# Reshaping a minibinder against GutM

The surface our binder covers is a mostly helical face of GutM, a transcriptional regulator from Aeromonas, together with nearby strands and loops. Nonpolar and aromatic side chains line much of the helical stretch, while the strands and loops bring several arginines.

The target, which may be one domain of the full protein: MDSVNALIIVASGAWTLQMGFGFIQMQTFNKLIQKMAQCGDMKIGRSLGRFSSRVIVVFSHDHDGVIIDASIIKGRTVFARPNPFDAMIGQNVLNIHAVAMSGKFDKKTSEALRSAVS

The starting binder, 67 residues with two helices: NEEEKLAEEIVELLEEQRDDLFDAMIEIGKKSDGKSPEEVEELQSEAFAELTEEFQEELLKIIKKYQ

Predicted complex (target, then binder):
Amino acid sequence: MDSVNALIIVASGAWTLQMGFGFIQMQTFNKLIQKMAQCGDMKIGRSLGRFSSRVIVVFSHDHDGVIIDASIIKGRTVFARPNPFDAMIGQNVLNIHAVAMSGKFDKKTSEALRSAVS
Amino acid sequence: NEEEKLAEEIVELLEEQRDDLFDAMIEIGKKSDGKSPEEVEELQSEAFAELTEEFQEELLKIIKKYQ
């Protein structure tokens, strides 16, 4: 087996693992989305850019715009998982733009928050 | 040298597909409000089928450069 054939086999194996873990990541995300949607009106935001670390924020809010539940996903890989984002609970969606611009969060998280309410 | 270039193109393809997986996940999440679990699974399956086809096509193009 020459070097090119070895690279093809490794690439196919790496792709299979990436798709498999990507499927699990998407299933985890879909469960989070369904949970958030049952609690209230849902918003999803994301950071910009490709080939870099990504931030996704998901939160649900009541009819008055008060955030009831929030999660954040940070990472570059198919292994990134949701974590609680308790800093958002109790905030109003009408204030999120100001909260994102407050300087409390890194650039990618600020982008994701602004994206969620655009 | 040639093997190194092939490996670099393959890594770039895997990174591109990883980013496409993230994009598909977010798009399905946005579309999933008000849909049944079965409808969401269908959207997911369709996205994975498209990503699989794209990878296979791009991988073959890369391999043919080096044969």
């Amino acid at each position: 087996m020459d070097s090119v054939n070895a690279l093809i086999i490794v690439a196919s194996g790496a792709w299979t693992l990436q798709m498999g873990f990507g499927f699990i990541q998407m299933q985890t995300f879909n469960k989070l989305i369904q949970k958030m949607a049952q609690c209230g009106d849902m918003k999803i935001g994301r950071s910009l850019g490709r080939f870099s670390s990504r931030v996704i924020v998901v939160f649900s809010h009541d009819h008055d715009g008060v955030i009831i539940d929030a999660s954040i996903i940070k990472g570059r890989t198919v292994f990134a998982r949701p974590n609680p984002f308790d800093a958002m609970i109790g905030q109003n969606v009408l204030n999120i733009h100001a909260v994102a611009m407050s300087g409390k969060f890194d650039k990618k998280t600020s982008e994701a928050l602004r994206s969620a309410v655009s | 040298n040639e093997e190194e270039k092939l490996a670099e193109e393959i890594v770039e393809l895997l990174e591109e597909q990883r980013d496409d997986l993230f994009d598909a996940m977010i798009e399905i999440g946005k579309k999933s409000d008000g849909k049944s679990p079965e409808e969401v699974e269908e959207l997911q399956s369709e996205a994975f089928a498209e990503l699989t086809e794209e990878f296979q096509e791009e991988l073959l193009k890369i391999i043919k450069k080096y044969q």

Nothing here is measured in a lab: the structures are computed, and so is every outcome. Each step makes one or more replacements in the incumbent, the best design so far, and is judged against it.

## Step 1: D23E + F55K

Q: Is D23E + F55K predicted to raise, lower or preserve binding?

A: Lower it, sharply. In the incumbent, D23 on the binder's first helix forms salt bridges with the target's R46, R50 and R54, and F55 on the second helix rests against the target's W15. Glutamate keeps the charge but lengthens the reach, while lysine puts a charge where a ring was. The variant has no reliable placement on the target, and this pair alone cannot tell us which replacement is responsible. The starting design stays.

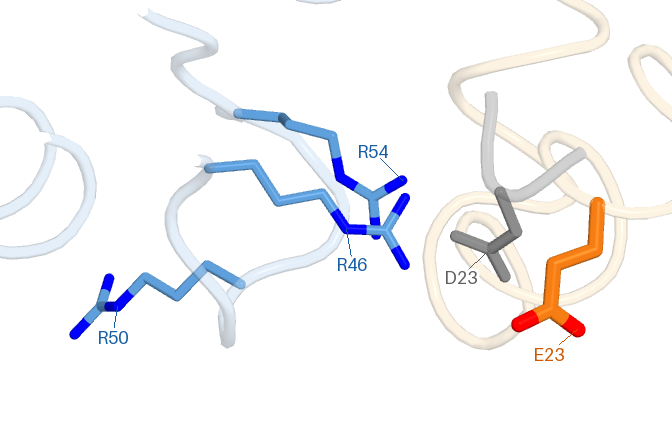
Binder D23E beside target R46, R50 and R54, with the old side chain gray, the new one orange and the target's residues blue. These views use one predicted model apiece and draw its polar contacts as dashes; some don't hold up in repeat predictions, and the text doesn't count them.

## Step 2: A24M + T52L

Q: With A24M + T52L in the binder, would the modelled complex be more or less stable?

A: About equally stable. On the first helix, binder A24 only grazes target M26, whereas methionine settles against it. On the second, leucine keeps T52's contact with target W15 and adds M19. Elsewhere, binder I10 gains target L7 and binder I28 loses target M26. The extra nonpolar contact brings no net advantage, so neither replacement is kept.

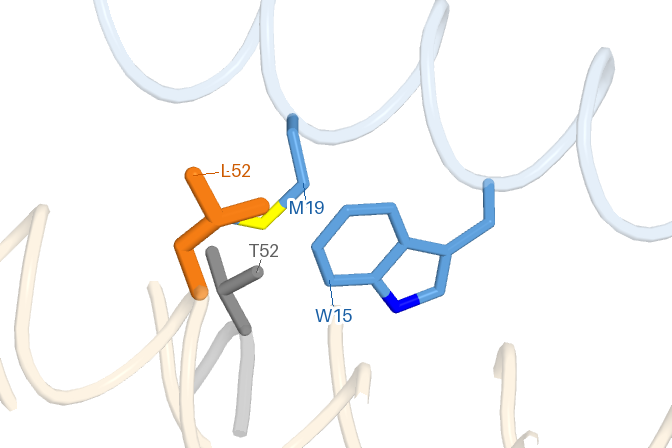
Binder T52L with target W15 and M19.

## Step 3: Y66Q

Q: Do the predictions suggest that Y66Q improves this binder?

A: It appears not; little changes. Y66, at the end of the binder's second helix, has no lasting contact with the target. Glutamine touches target V4, but a polar side chain at the rim probably buries too little to matter. The incumbent stands.

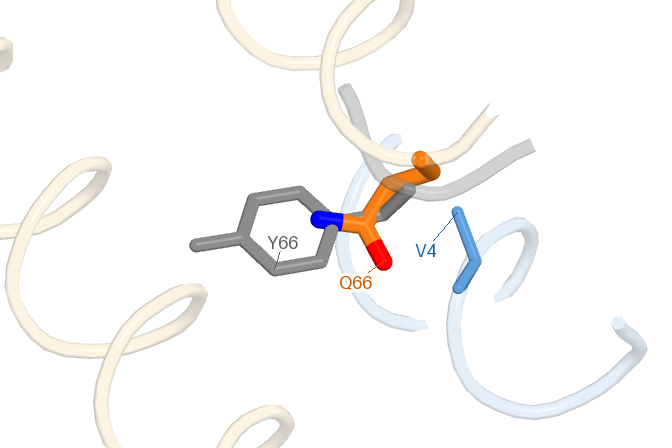
Binder Y66Q near target V4.

## Step 4: L14F + F48D

Q: Is L14F + F48D worth synthesizing if we want tighter binding?

A: No, it is predicted to bind worse. Phenylalanine at binder position 14 keeps leucine's contacts with target A14 and W15 and the backbone hydrogen bond to Q18, and also reaches A11. On the second helix, binder F48 lies against target M19, F23 and M26, but aspartate retains only F23. A carboxylate on that greasy patch is the likelier culprit, though the pair is not separated. Both are dropped.

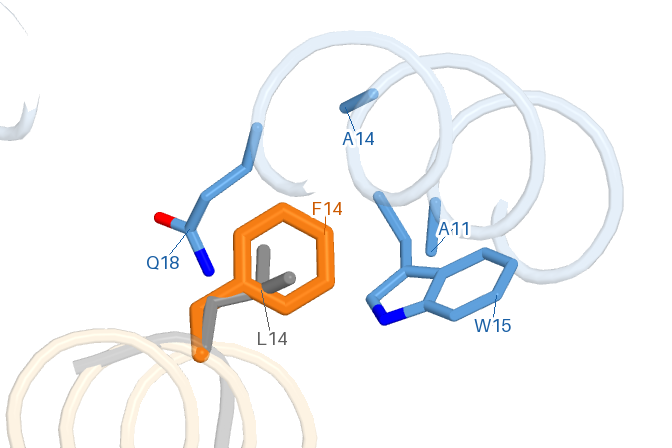
Binder L14F among target A11, A14, W15 and Q18.

## Step 5: F55A

Q: Which word fits the predicted binding of F55A: stronger or weaker?

A: Weaker, by a wide margin. Alanine removes the ring that the binder's second helix presents to target W15, and the complex no longer takes a dependable arrangement. Since this replacement comes alone, we can infer that the ring is an anchor, probably because it covers the broad face of the tryptophan. Its loss could also account for step 1. F55 stays.

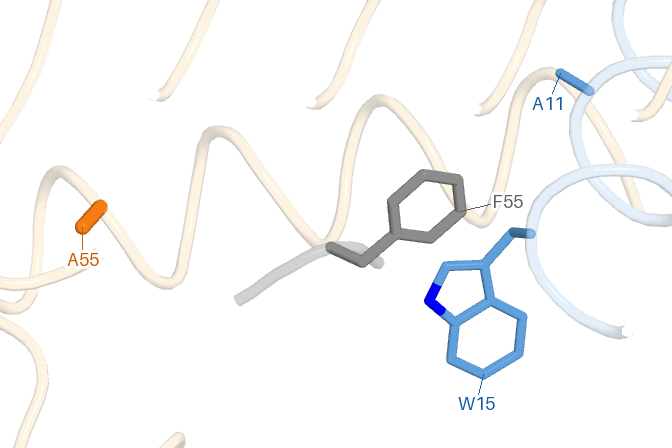
Binder F55A, laid onto the earlier design's pose, with target A11 and W15.

## Step 6: P37N

Q: Should we expect P37N to raise, lower or preserve binding?

A: Preserve it. P37, near the start of the binder's second helix, just brushes target Q34. Asparagine makes a hydrogen bond to it, and binder K30 picks up target I44. A hydrogen bond at an exposed edge competes with water, which may be why it earns so little. We keep the incumbent.

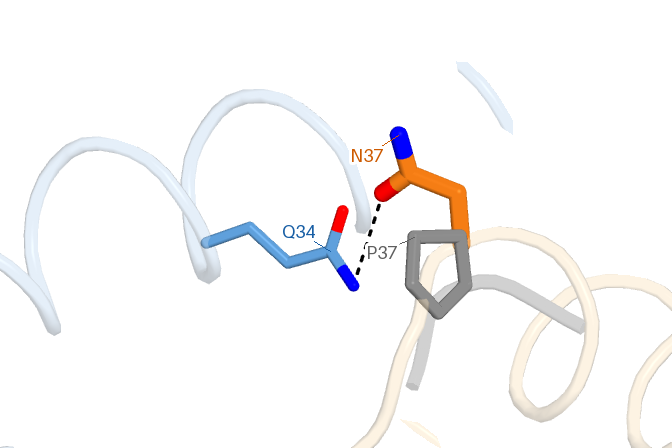
Binder P37N next to target Q34.

## Step 7: E15P + D19N

Q: Would E15P + D19N make the computed complex more or less stable?

A: Much less stable. Both sit on the binder's first helix. E15 leans on target F51. D19 touches target R50 and R54, hydrogen-bonds to the backbone of F51 and forms a salt bridge with R54. Proline can distort a helix, and asparagine gives up the negative charge. Either could do the damage, and there is no trustworthy pose to help us decide. Neither is carried forward.

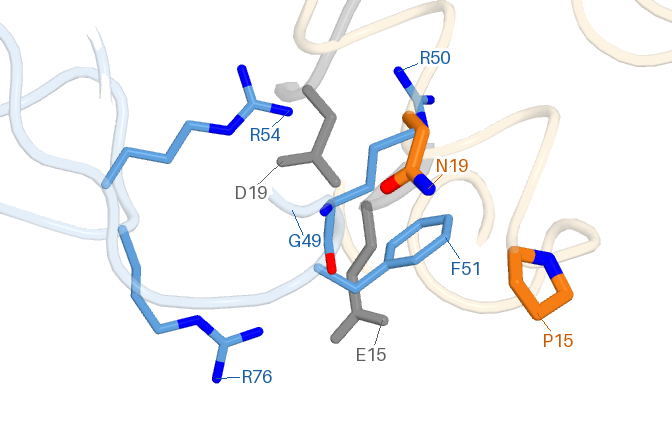
Binder E15P + D19N, laid onto the earlier design's pose, facing target R50, F51 and R54.

## Step 8: D20N

Q: Is the binder predicted to be improved by D20N?

A: Apparently not; it comes out about level. The salt bridge from D20, on the binder's first helix, to target R50 becomes a hydrogen bond. This charge seems dispensable, perhaps because binder D23 also pairs with R50. The incumbent is unchanged.

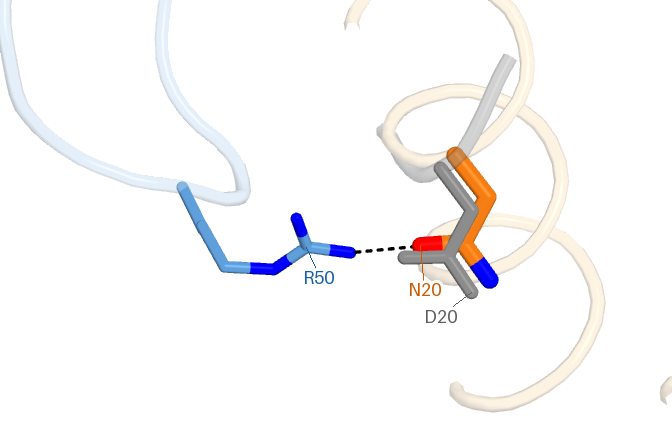
Binder D20N with target R50.

## Step 9: F22Y + F55A

Q: For tighter binding, is F22Y + F55A worth making?

A: No, it is expected to bind far worse. F22, on the binder's first helix, nestles among target Q25, R54, I56 and T77, and tyrosine adds a hydroxyl to its ring. Alanine again strips the binder's cover from target W15, and no convincing complex forms. F55A alone already causes a drop of this kind, so we learn little about the tyrosine. We discard both.

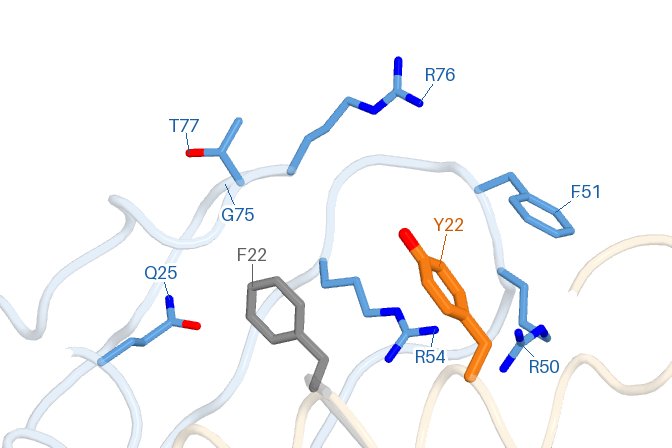
Binder F22Y, laid onto the earlier design's pose, near target Q25, R54 and T77.

## Step 10: L21Y + L59P

Q: Is the modelled binding of L21Y + L59P stronger or weaker?

A: Weaker. Binder L21 touches target M19; tyrosine keeps that contact, hydrogen-bonds to M19's backbone and reaches G22 and M26. Binder L59 hardly meets target S12, while proline contacts W15. Other contacts shift, and binder E16 loses its backbone hydrogen bond to target R50. Proline may bend the second helix, or tyrosine may crowd the interface, but neither is isolated. The incumbent holds.

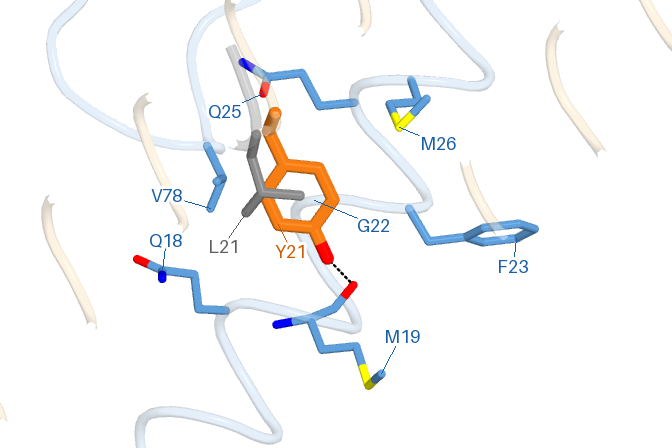
Binder L21Y with target M19, G22 and M26.

## Step 11: L59F

Q: In the predictions, does L59F raise, lower or preserve binding?

A: It raises it. Where the binder's leucine only skims target S12, phenylalanine lies against I8 and A11. The larger ring plausibly fills spare room over this nonpolar patch, one turn along from binder F55, and unlike proline it suits a helix. The L59F variant becomes the incumbent.

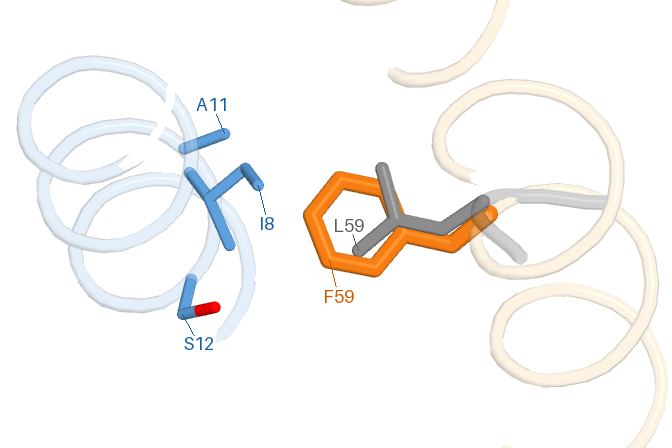
Binder L59F beside target I8, A11 and S12.

## Step 12: F22M + I26V

Q: If F22M + I26V goes in, is the predicted complex more or less stable?

A: About as stable as before. On the binder's first helix, methionine keeps F22's contacts with target R54 and I56, and valine keeps I26's with target R46 and I56. Binder R18 gains target T77, while binder D19 stops leaning on target F51. These positions seem to accept other nonpolar shapes, at least in this combination. The incumbent remains L59F.

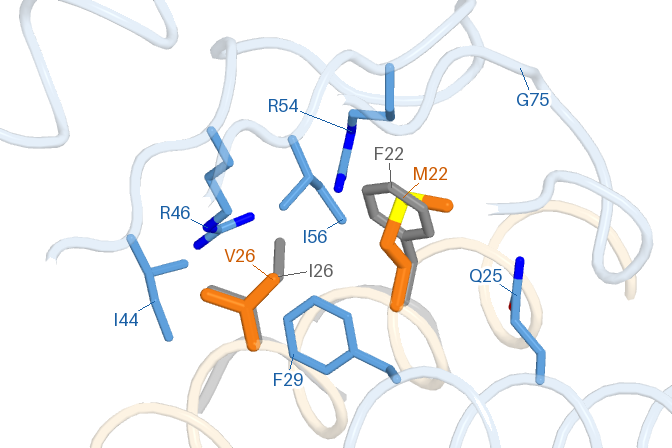
Binder F22M + I26V with target R46, R54 and I56.

## Step 13: E12Q + Q17N

Q: Does E12Q + Q17N improve the binder's predicted binding?

A: It appears so. Both lie on the binder's first helix, where position 12 makes no sustained target contact before or after. In the incumbent, binder Q17 hydrogen-bonds to target W15 and touches M19; the shorter asparagine bonds to target Q18 instead. Binder Q56 now meets target W15, and binder E16 meets target F51. The shorter side chain may let the helices seat better, but E12Q also removes a charge, so the credit stays with the pair. Both join L59F in the new incumbent.

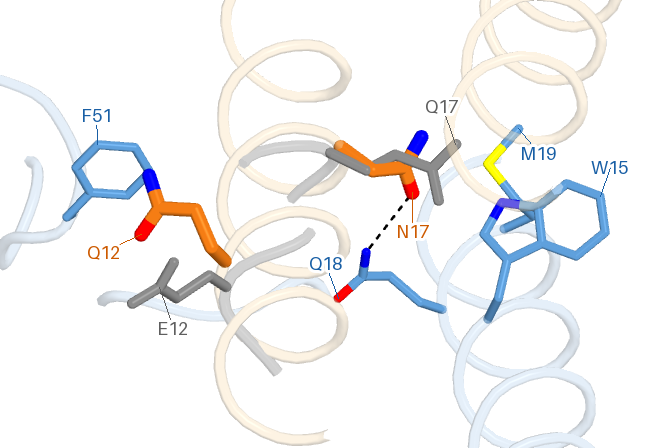
Binder E12Q + Q17N, shown with target W15, Q18, M19 and F51.

## Step 14: L21A + F48W

Q: Would L21A + F48W be worth synthesizing for a tighter grip?

A: No, the prediction is weaker binding. Binder L21 rests on target Q18 and M19, and alanine loses both. Tryptophan keeps F48's contacts with target M19 and F23, adds G22 and M26, and hydrogen-bonds to M19's backbone. Meanwhile, binder Q44 loses its hydrogen bond to target N30, and binder Q56 leaves target W15. A gap at position 21, excess bulk at 48, or both could explain the result. The incumbent stays.

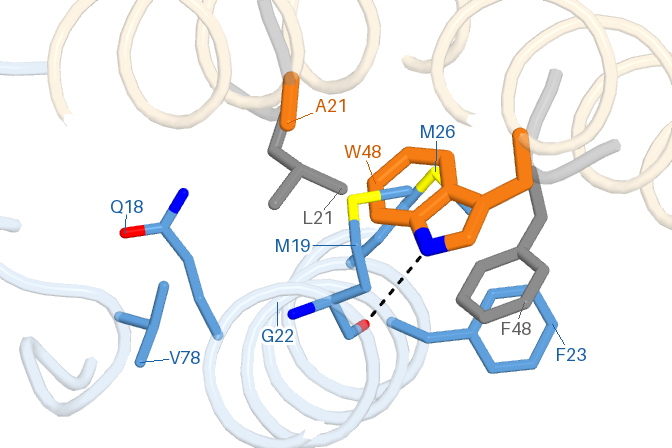
Binder L21A + F48W around target Q18, M19, G22, F23 and M26.

## Step 15: L21I + T52H

Q: Stronger or weaker: which describes the computed binding of L21I + T52H?

A: Neither; it is about equal. Isoleucine at binder position 21 trades target Q18 and M19 for G22. Histidine at 52 still meets target W15, though binder Q56 no longer does. A side chain of leucine's size seems adequate at 21, and 52 again looks tolerant. Neither replacement is adopted.

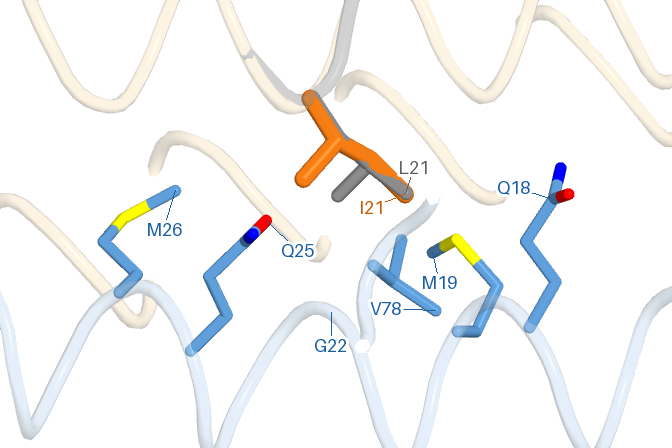
Binder L21I with target Q18, M19 and G22.

## Step 16: V40K + F55S

Q: Is V40K + F55S expected to raise, lower or preserve binding?

A: Lower it, greatly. On the binder's second helix, V40 touches target N30, and lysine brings length and charge there. Serine leaves only a small polar group in place of the ring facing target W15. The variant finds no settled position on the target. Losing F55 is probably enough to explain this, so V40K cannot be judged. The incumbent is retained.

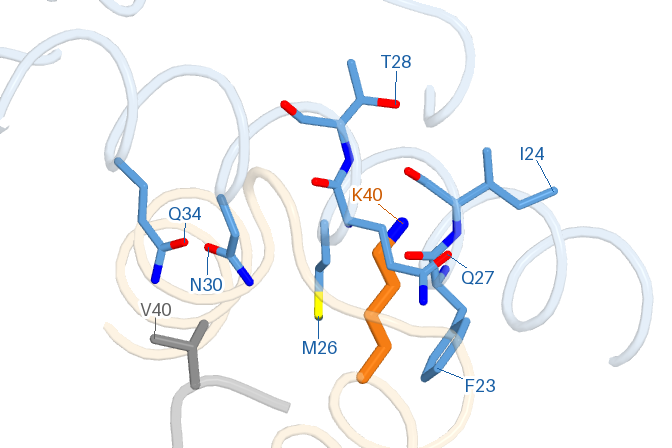
Binder V40K, laid onto the earlier design's pose, near target M26, Q27, N30 and Q34.

## The resulting design

The best design is the incumbent from step 13, carrying E12Q + Q17N + L59F. It is predicted to bind far better than the starting design, with a confidently modelled interface.

Its sequence: NEEEKLAEEIVQLLEENRDDLFDAMIEIGKKSDGKSPEEVEELQSEAFAELTEEFQEEFLKIIKKYQ

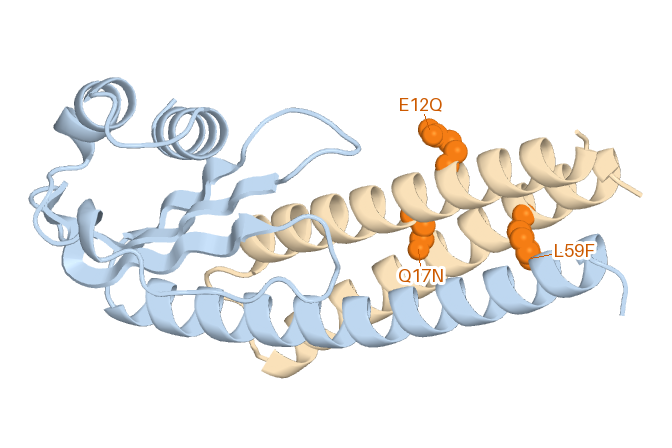
The whole final complex, with the target pale blue, the binder pale orange and the side chains of E12Q, Q17N and L59F as orange spheres.

## What this target wants from a binder

The predictions favor a nonpolar surface along the target's helical face. The clearest requirement is binder F55 against target W15: every variant without that ring fares far worse. They also favor phenylalanine at binder position 59, over target I8 and A11, and the pairing of binder Q12 with N17, whose amide meets target Q18. With less certainty, because the evidence comes from paired replacements, they favor F48 against target M19 and F23, and a mid-sized nonpolar side chain at binder position 21.

Facing the target's R46, R50 and R54, the favored design keeps the acidic D19 and D23, although neither is tested alone and the charge on D20 appears optional. Nearby, binder positions 22 and 26 cover target I56 and tolerate the nonpolar substitutes tried together there.

The predictions argue against small or charged side chains at binder position 55 and, more tentatively, against aspartate at 48 or proline within either helix. New contacts at the rim, as at binder positions 37 and 66, bring no predicted gain.